Biochemist: The target is glutaredoxin from Blochmannia: MSYDIVIYTKKNCPYCDRAKFFLVEQSLIFKEIVLSDDKSDPAYLEMYNRSKGCVTVPQVFINNNHVGGSDDLLKLGRNRKDLEQLLK

The starting binder is a nanobody, numbered sequentially along its chain: QVQLVESGGGSVQAGGSLRLSCAASGNTSSLYRMGWFRQGPGKEREGVASIRLSTGSTYYTDSVKGRFTISQDNAKNTIYLQMNSLKPEDTAMYFCAGVAVTNINSPSFEVEFYWGRGTQVTVSS

The two are predicted to dock like this:
């Protein structure tokens, strides 16, 4: 793979679905980590640490750079050059 | 509401082939894309292949390019994943995904992902 994209999500999450749709429309492959309702799920701690304190979904990472949530991802995508720089 | 039903999973030796199918039913007129994700033991669910239903345009994750082919039969509301030259690392639960989109030209467009229950693919060395 020439890039690595990870998104943390939950079930029944419209903002998660919008973020995933954006990635799909850019022809970008991603890994999805679906958080459970159990706050002891190790994936919650992982998301919190990688995002330096975020506790909500979605959270998107491109090549280990924290992009943020759905709105942050869509804002990034308004300028394809910025998105392409992160994909390098 | 959209229902997705996968079939075609099973066990095969390395180098073998399998063909997965995913049939969509319910309110399928809103489906924009369909595709495949997979989840291996102890791994995240990852995208494998996707097809835009209106154009037939496809894309694949790098690890399956040249080995896997996604296709569609719109008359049957069905997509397929032809998996050739299978490797043990392809062992995973394969999930069909469908993306429904409404009001796509509006700032308030709505997106919903639908998922099948998965079909197991096991590749032994």
């Amino acid at each position: 793979m020439s890039y690595d994209i990870v998104i943390y999500t939950k079930k029944n999450c419209p903002y998660c679905d919008r973020a995933k749709f954006f990635l799909v429309e850019q022809s970008l492959i991603f890994k999805e980590i679906v958080l459970s309702d159990d706050k002891s799920d190790p994936a919650y701690l992982e998301m919190y640490n990688r995002s330096k304190g975020c506790v909500t979904v979605p959270q998107v990472f491109i090549n280990n750079n924290h992009v943020g949530g759905s709105d942050d991802l869509l804002k990034l995508g308004r300028n394809r050059k910025d998105l392409e720089q992160l994909l390098k | 509401q959209v229902q997705l039903v996968e079939s075609g999973g099973g066990s095969v030796q390395a180098g073998g082939s399998l063909r997965l199918s995913c049939a969509a039913s319910g309110n399928t007129s809103s489906l924009y894309r369909m595709g495949w994700f997979r989840q291996g033991p102890g791994k995240e669910r990852e995208g494998v292949a996707s097809i835009r239903l209106s154009t037939g345009s496809t894309y694949y994750t790098d690890s399956v390019k040249g080995r896997f082919t996604i296709s569609q039969d719109n008359a049957k509301n069905t997509i397929y994943l032809q998996m050739n030259s299978l490797k043990p690392e392809d062992t995973a639960m394969y999930f069909c995904a469908g993306v429904a989109v409404t009001n796509i030209n509006s700032p308030s467009f709505e997106v919903e992902f639908y998922w099948g229950r998965g079909t197991q693919v096991t590749v032994s060395s």

Where does it sit?

Structural biologist: It covers a helical face of the target, including D17, K20, F21, V24 and E25, and the neighboring strand around F30 to I33. The binder's CDR3 gathers around target F21, its CDR1 meets target E25, and its framework makes backbone hydrogen bonds with the strand. All structures and effects on binding here are computed, and none has been tested experimentally.

Biochemist: What does F113I in the binder's CDR3 do?

Structural biologist: It gives a large predicted loss. F113 packs against target D17, K20 and F21, and its backbone hydrogen-bonds to D17. With isoleucine, no reliable pose emerges. A shorter, branched side chain probably cannot replace the ring's broad surface.

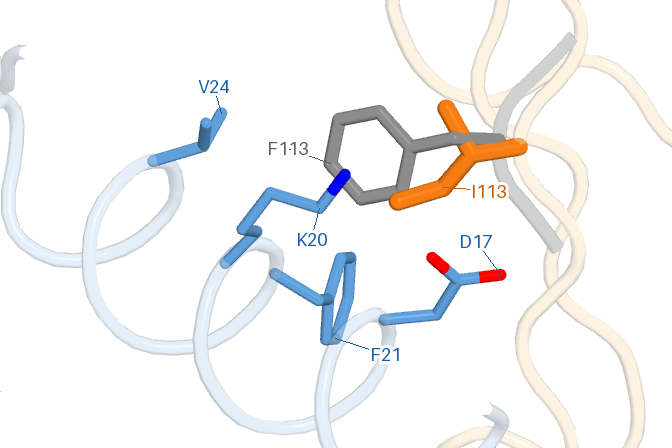
F113I is overlaid on the earlier pose near target D17, K20, F21 and V24, with the old side chain gray, the new one orange and target residues blue. In every panel, a dashed line is a polar contact in that particular model; the text goes by what most predictions agree on, which may be fewer bonds.

Biochemist: And F113Y together with S50D in CDR2?

Structural biologist: Predicted binding is greatly reduced, and the placement becomes uncertain. Binder S50 only grazes target V24, so aspartate may put a charge beside a nonpolar surface, while tyrosine adds a hydroxyl to a packed ring. Either could be responsible.

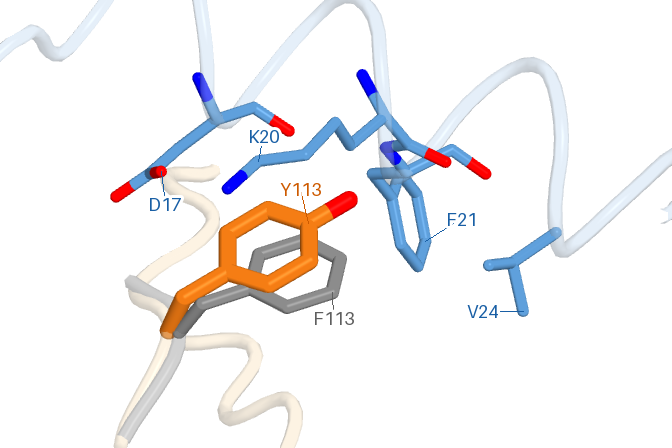
F113Y is overlaid on the earlier pose beside target D17, K20, F21 and V24.

Biochemist: What about I104D in CDR3?

Structural biologist: That is predicted to destabilize the complex severely, leaving no dependable pose. Binder I104 makes only glancing contact with target F21, which hardly explains so large an effect. A carboxylate may be unwelcome near that ring, or the loop may need a hydrophobic residue to hold its shape.

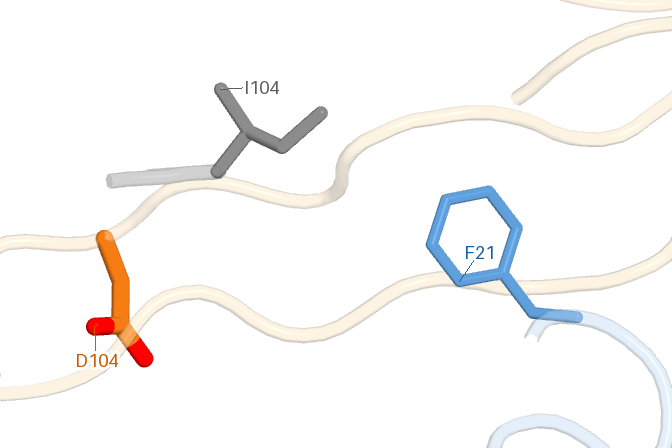
I104D is overlaid on the earlier pose next to target F21.

Biochemist: How does S50K fare alone?

Structural biologist: The predicted loss is large, and the binder has no convincing placement. Serine just brushes target V24, so I suspect the position has little room for a long, charged side chain. The starting sequence is still the best design so far.

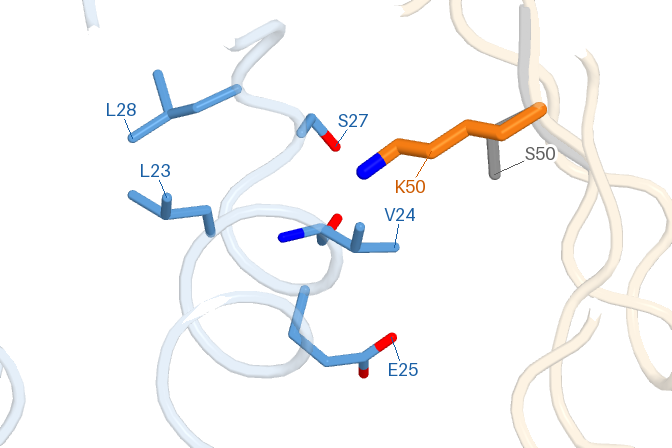
S50K is overlaid on the earlier pose near target L23, V24, E25, S27 and L28.

Biochemist: And E112T in CDR3?

Structural biologist: Predicted binding is improved. Both glutamate and threonine make only marginal contact with target D17, so the contacts don't explain it. Removing a negative charge near that aspartate may ease repulsion. This candidate becomes the best design so far.

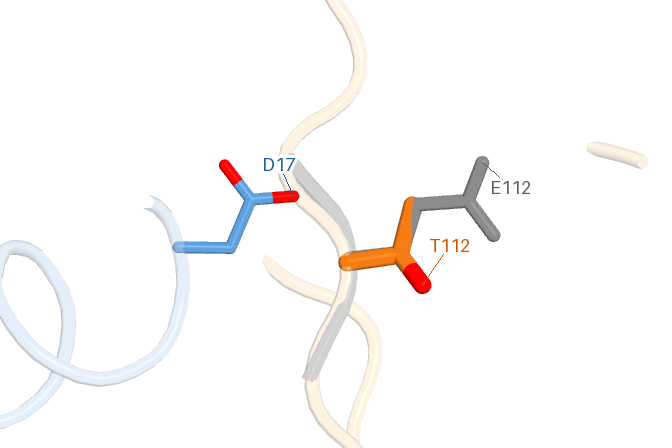
E112T is shown beside target D17.

Biochemist: On that background, what happens with S50K plus F109N in CDR3?

Structural biologist: The pair brings a large predicted loss, with no trustworthy pose. Binder S50 has no persistent target contact here, whereas F109 packs against target F21. Asparagine gives up that aromatic surface, but S50K was already damaging alone, so we cannot assign F109N a share.

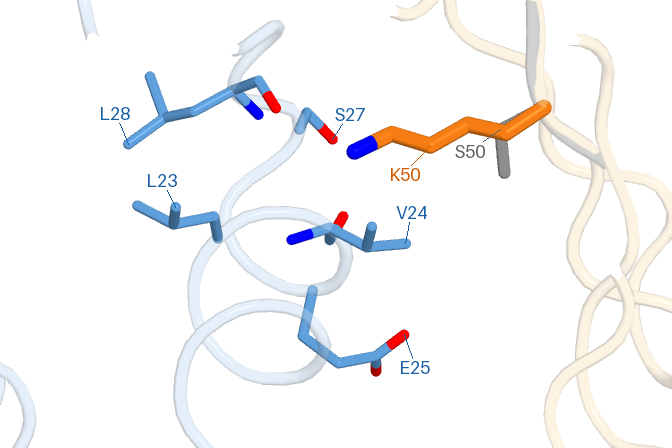
S50K is overlaid on the earlier pose alongside target L23, V24, E25, S27 and L28.

Biochemist: What does F113W do?

Structural biologist: It is predicted to stabilize the complex. Tryptophan keeps the packing against target D17 and K20 and trades F21 for V24 and F30. It also hydrogen-bonds to the backbone of D17, presumably through its indole NH. The larger ring seems to bridge helix and strand, and W113 joins T112 in the best design so far.

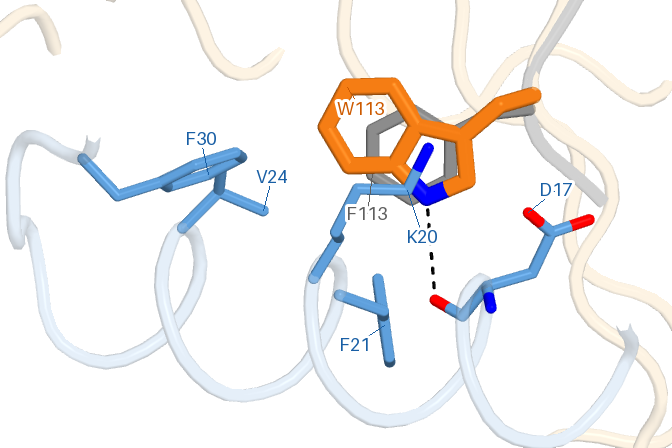
F113W is shown among target D17, K20, F21, V24 and F30.

Biochemist: And I104L?

Structural biologist: Predicted binding is essentially unchanged. Leucine rests against target F21, which isoleucine only skims, but the closer contact brings no evident benefit. Taken with I104D, this suggests that hydrophobic character matters more here than exact shape. I104 stays.

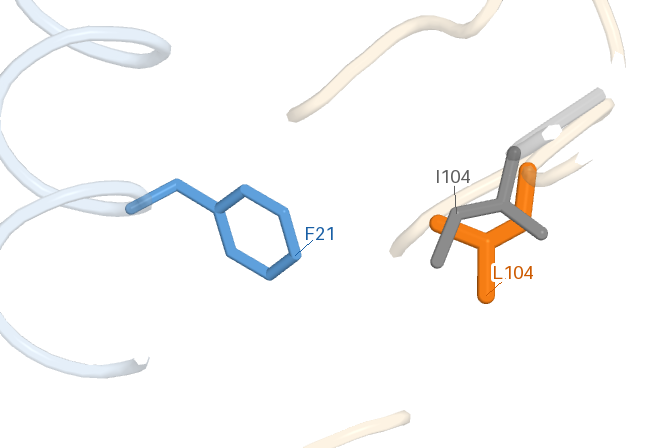
I104L is shown next to target F21.

Biochemist: How about Y59W in CDR2 combined with W113Y?

Structural biologist: Predicted binding is sharply reduced, and the pose is unresolved. Binder Y59 packs against target V24, S27 and I29 and hydrogen-bonds to the V24 backbone, probably through the hydroxyl that tryptophan lacks. W113Y meanwhile removes the indole spanning target D17 to F30. Both candidates with Y113 fare badly, but each carries another mutation, so tyrosine's own effect is unknown.

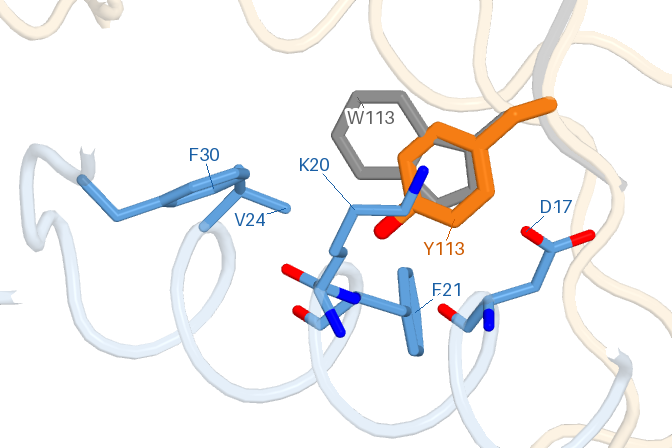
W113Y is overlaid on the earlier pose among target D17, K20, F21, V24 and F30.

Biochemist: What about F109L by itself?

Structural biologist: There is a large predicted loss, with no reliable placement. Binder F109 lies against target F21, and leucine preserves the hydrophobicity without the flat ring. I infer that aromatic shape matters here, which would also fit the candidate containing F109N.

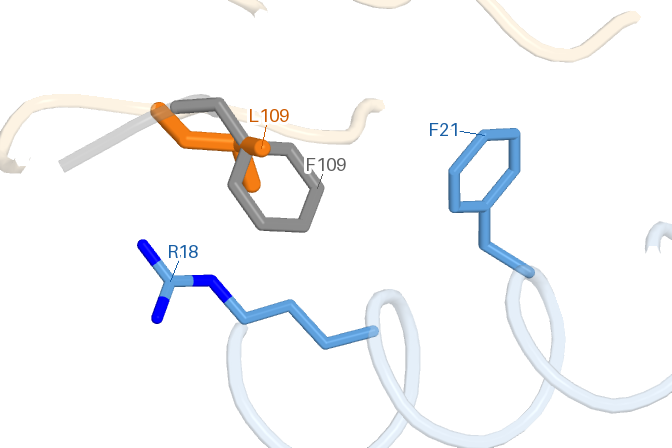
F109L is overlaid on the earlier pose near target R18 and F21.

Biochemist: And R33Y in CDR1?

Structural biologist: Predicted binding stays about the same. Arginine packs against target V24 and forms a salt bridge with E25. Tyrosine packs against F21, V24 and E25 and hydrogen-bonds to E25, but the binder's neighboring Y32 loses its packing and hydrogen bond with that glutamate. The changes appear to cancel, and R33 is retained.

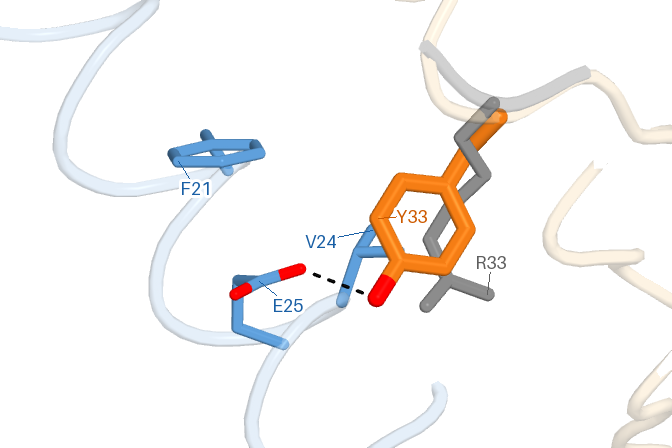
R33Y is shown with target F21, V24 and E25.

Biochemist: What does V99Y in CDR3 do?

Structural biologist: It is predicted to destabilize the complex substantially. Valine packs against target F21, and tyrosine adds packing with V24 and a hydrogen bond to E25. However, binder Y32 loses its F21 packing and its E25 hydrogen bond, while binder Y59 shifts its hydrogen bond from the backbone of target V24 to that of S27. The bulky ring seems to win its contacts by displacing its neighbors.

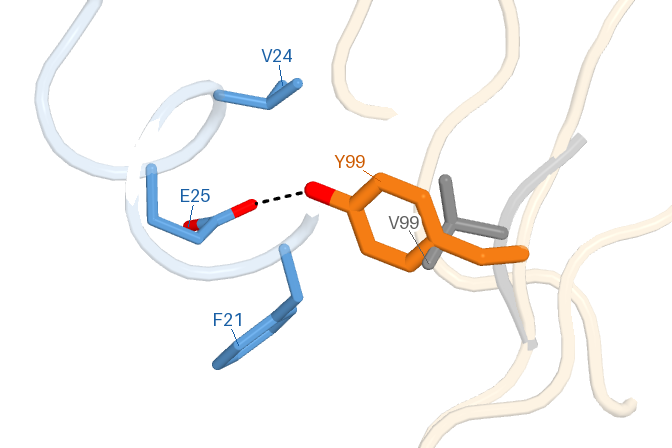
V99Y is shown against target F21, V24 and E25.

Biochemist: And Y32H in CDR1 with S106T in CDR3?

Structural biologist: Together they give a predicted gain. Like tyrosine, histidine packs against target F21 and E25 and hydrogen-bonds to E25. Neither serine nor threonine at binder position 106 has a lasting target contact. The smaller ring might fit better, or threonine might steady the loop, but the contacts don't settle it. Both mutations enter the best design so far.

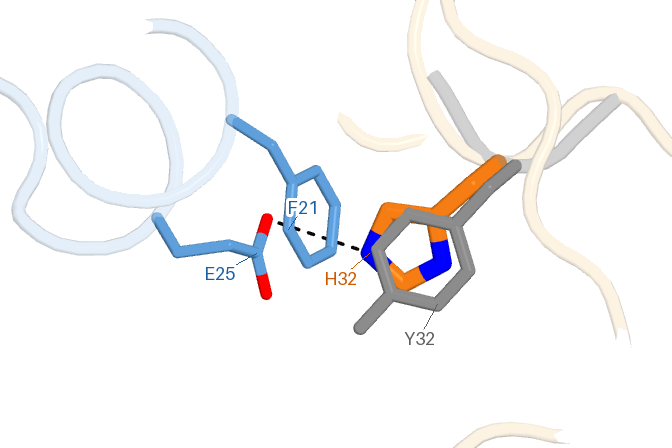
Y32H is shown beside target F21 and E25.

Biochemist: How does V101I in CDR3 fare?

Structural biologist: Predicted binding is reduced. Both side chains pack against target F21, so the contacts offer no clear reason. The extra carbon may crowd a space that valine already fills, and V101 stays.

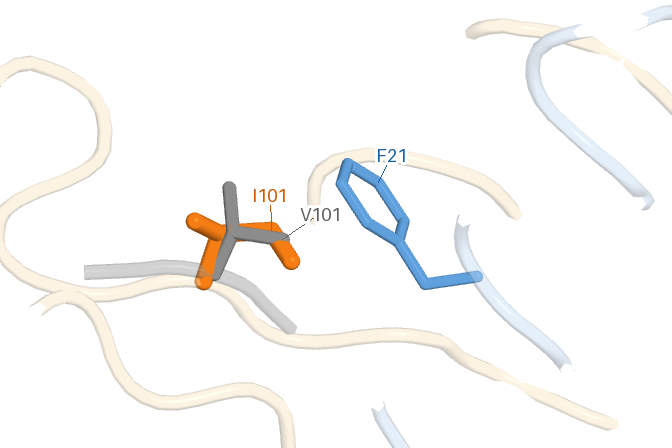
V101I is shown next to target F21.

Biochemist: What about V101A, along with R52K in CDR2?

Structural biologist: That candidate shows a large predicted loss. Alanine still packs against target F21, and lysine, like arginine, only grazes target E25, but binder W113 loses its packing with target F30. A smaller residue at 101 might loosen CDR3, consistent with valine being the best-fitting size, though R52K could also be responsible.

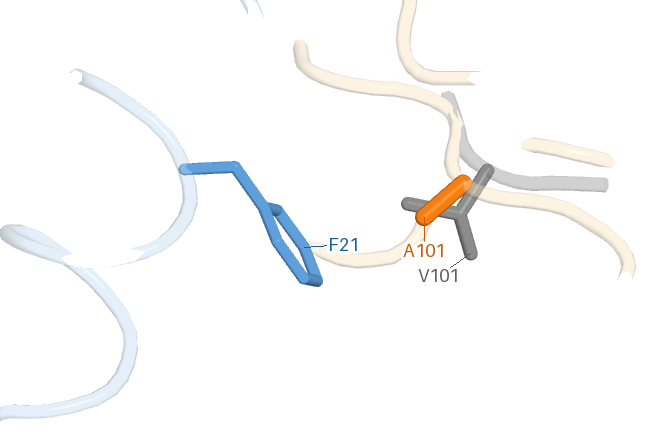
V101A is shown beside target F21.

Biochemist: And H32N?

Structural biologist: It leads to a predicted loss. Histidine packs against target F21 and E25 and hydrogen-bonds to E25, whereas asparagine scarcely reaches either. Binder Y59 also loses its hydrogen bond to the target V24 backbone. Since tyrosine and histidine both engage F21 and E25, the position seems to need a ring with a polar group.

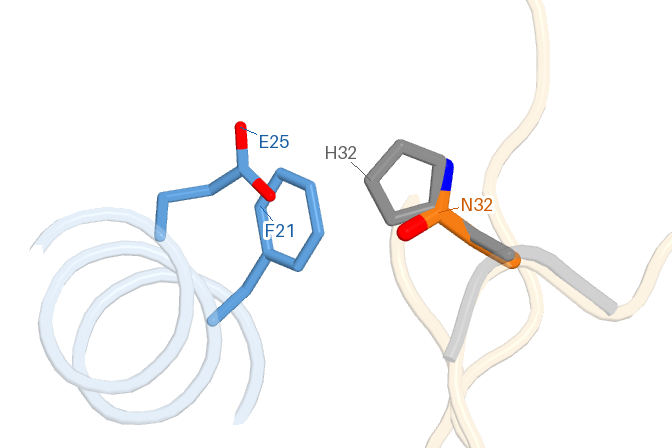
H32N is shown near target F21 and E25.

Biochemist: Which design comes out best overall?

Structural biologist: The one carrying Y32H, S106T, E112T and F113W. It has a confidently modeled interface and a large predicted gain over the start.

Its sequence is: QVQLVESGGGSVQAGGSLRLSCAASGNTSSLHRMGWFRQGPGKEREGVASIRLSTGSTYYTDSVKGRFTISQDNAKNTIYLQMNSLKPEDTAMYFCAGVAVTNINTPSFEVTWYWGRGTQVTVSS

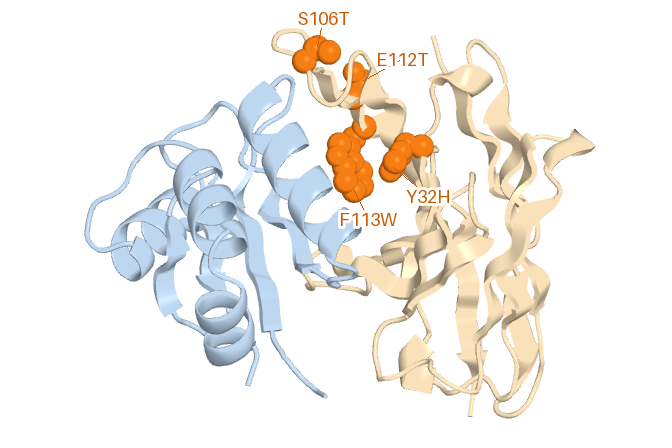
The final complex is shown with the target pale blue, the binder pale orange and the side chains that differ from the start as orange spheres.

Biochemist: So what does this target want from a binder?

Structural biologist: The predictions favor a close-fitting hydrophobic surround for target F21: an aromatic ring at binder position 109, valines at 99 and 101, and isoleucine or leucine at 104. At 113 they favor tryptophan, reaching from target D17 to F30, and at 112 neutral threonine over glutamate.

Target E25 is best met by a hydrogen-bonding ring at binder position 32, with arginine or tyrosine at 33. Binder Y59 covers target S27 to I29, while the framework holds the strand, with binder R45 pairing with target E32, and binder F37 and G47 meeting target F30. Those framework residues are never varied, so their importance is inferred from contacts alone.

The predictions argue against lysine at binder position 50, aspartate at 104, extra bulk at 99 or 101, and giving up the rings at 32, 109 or 113. They also give little reason to add a contact if a neighboring residue loses its own.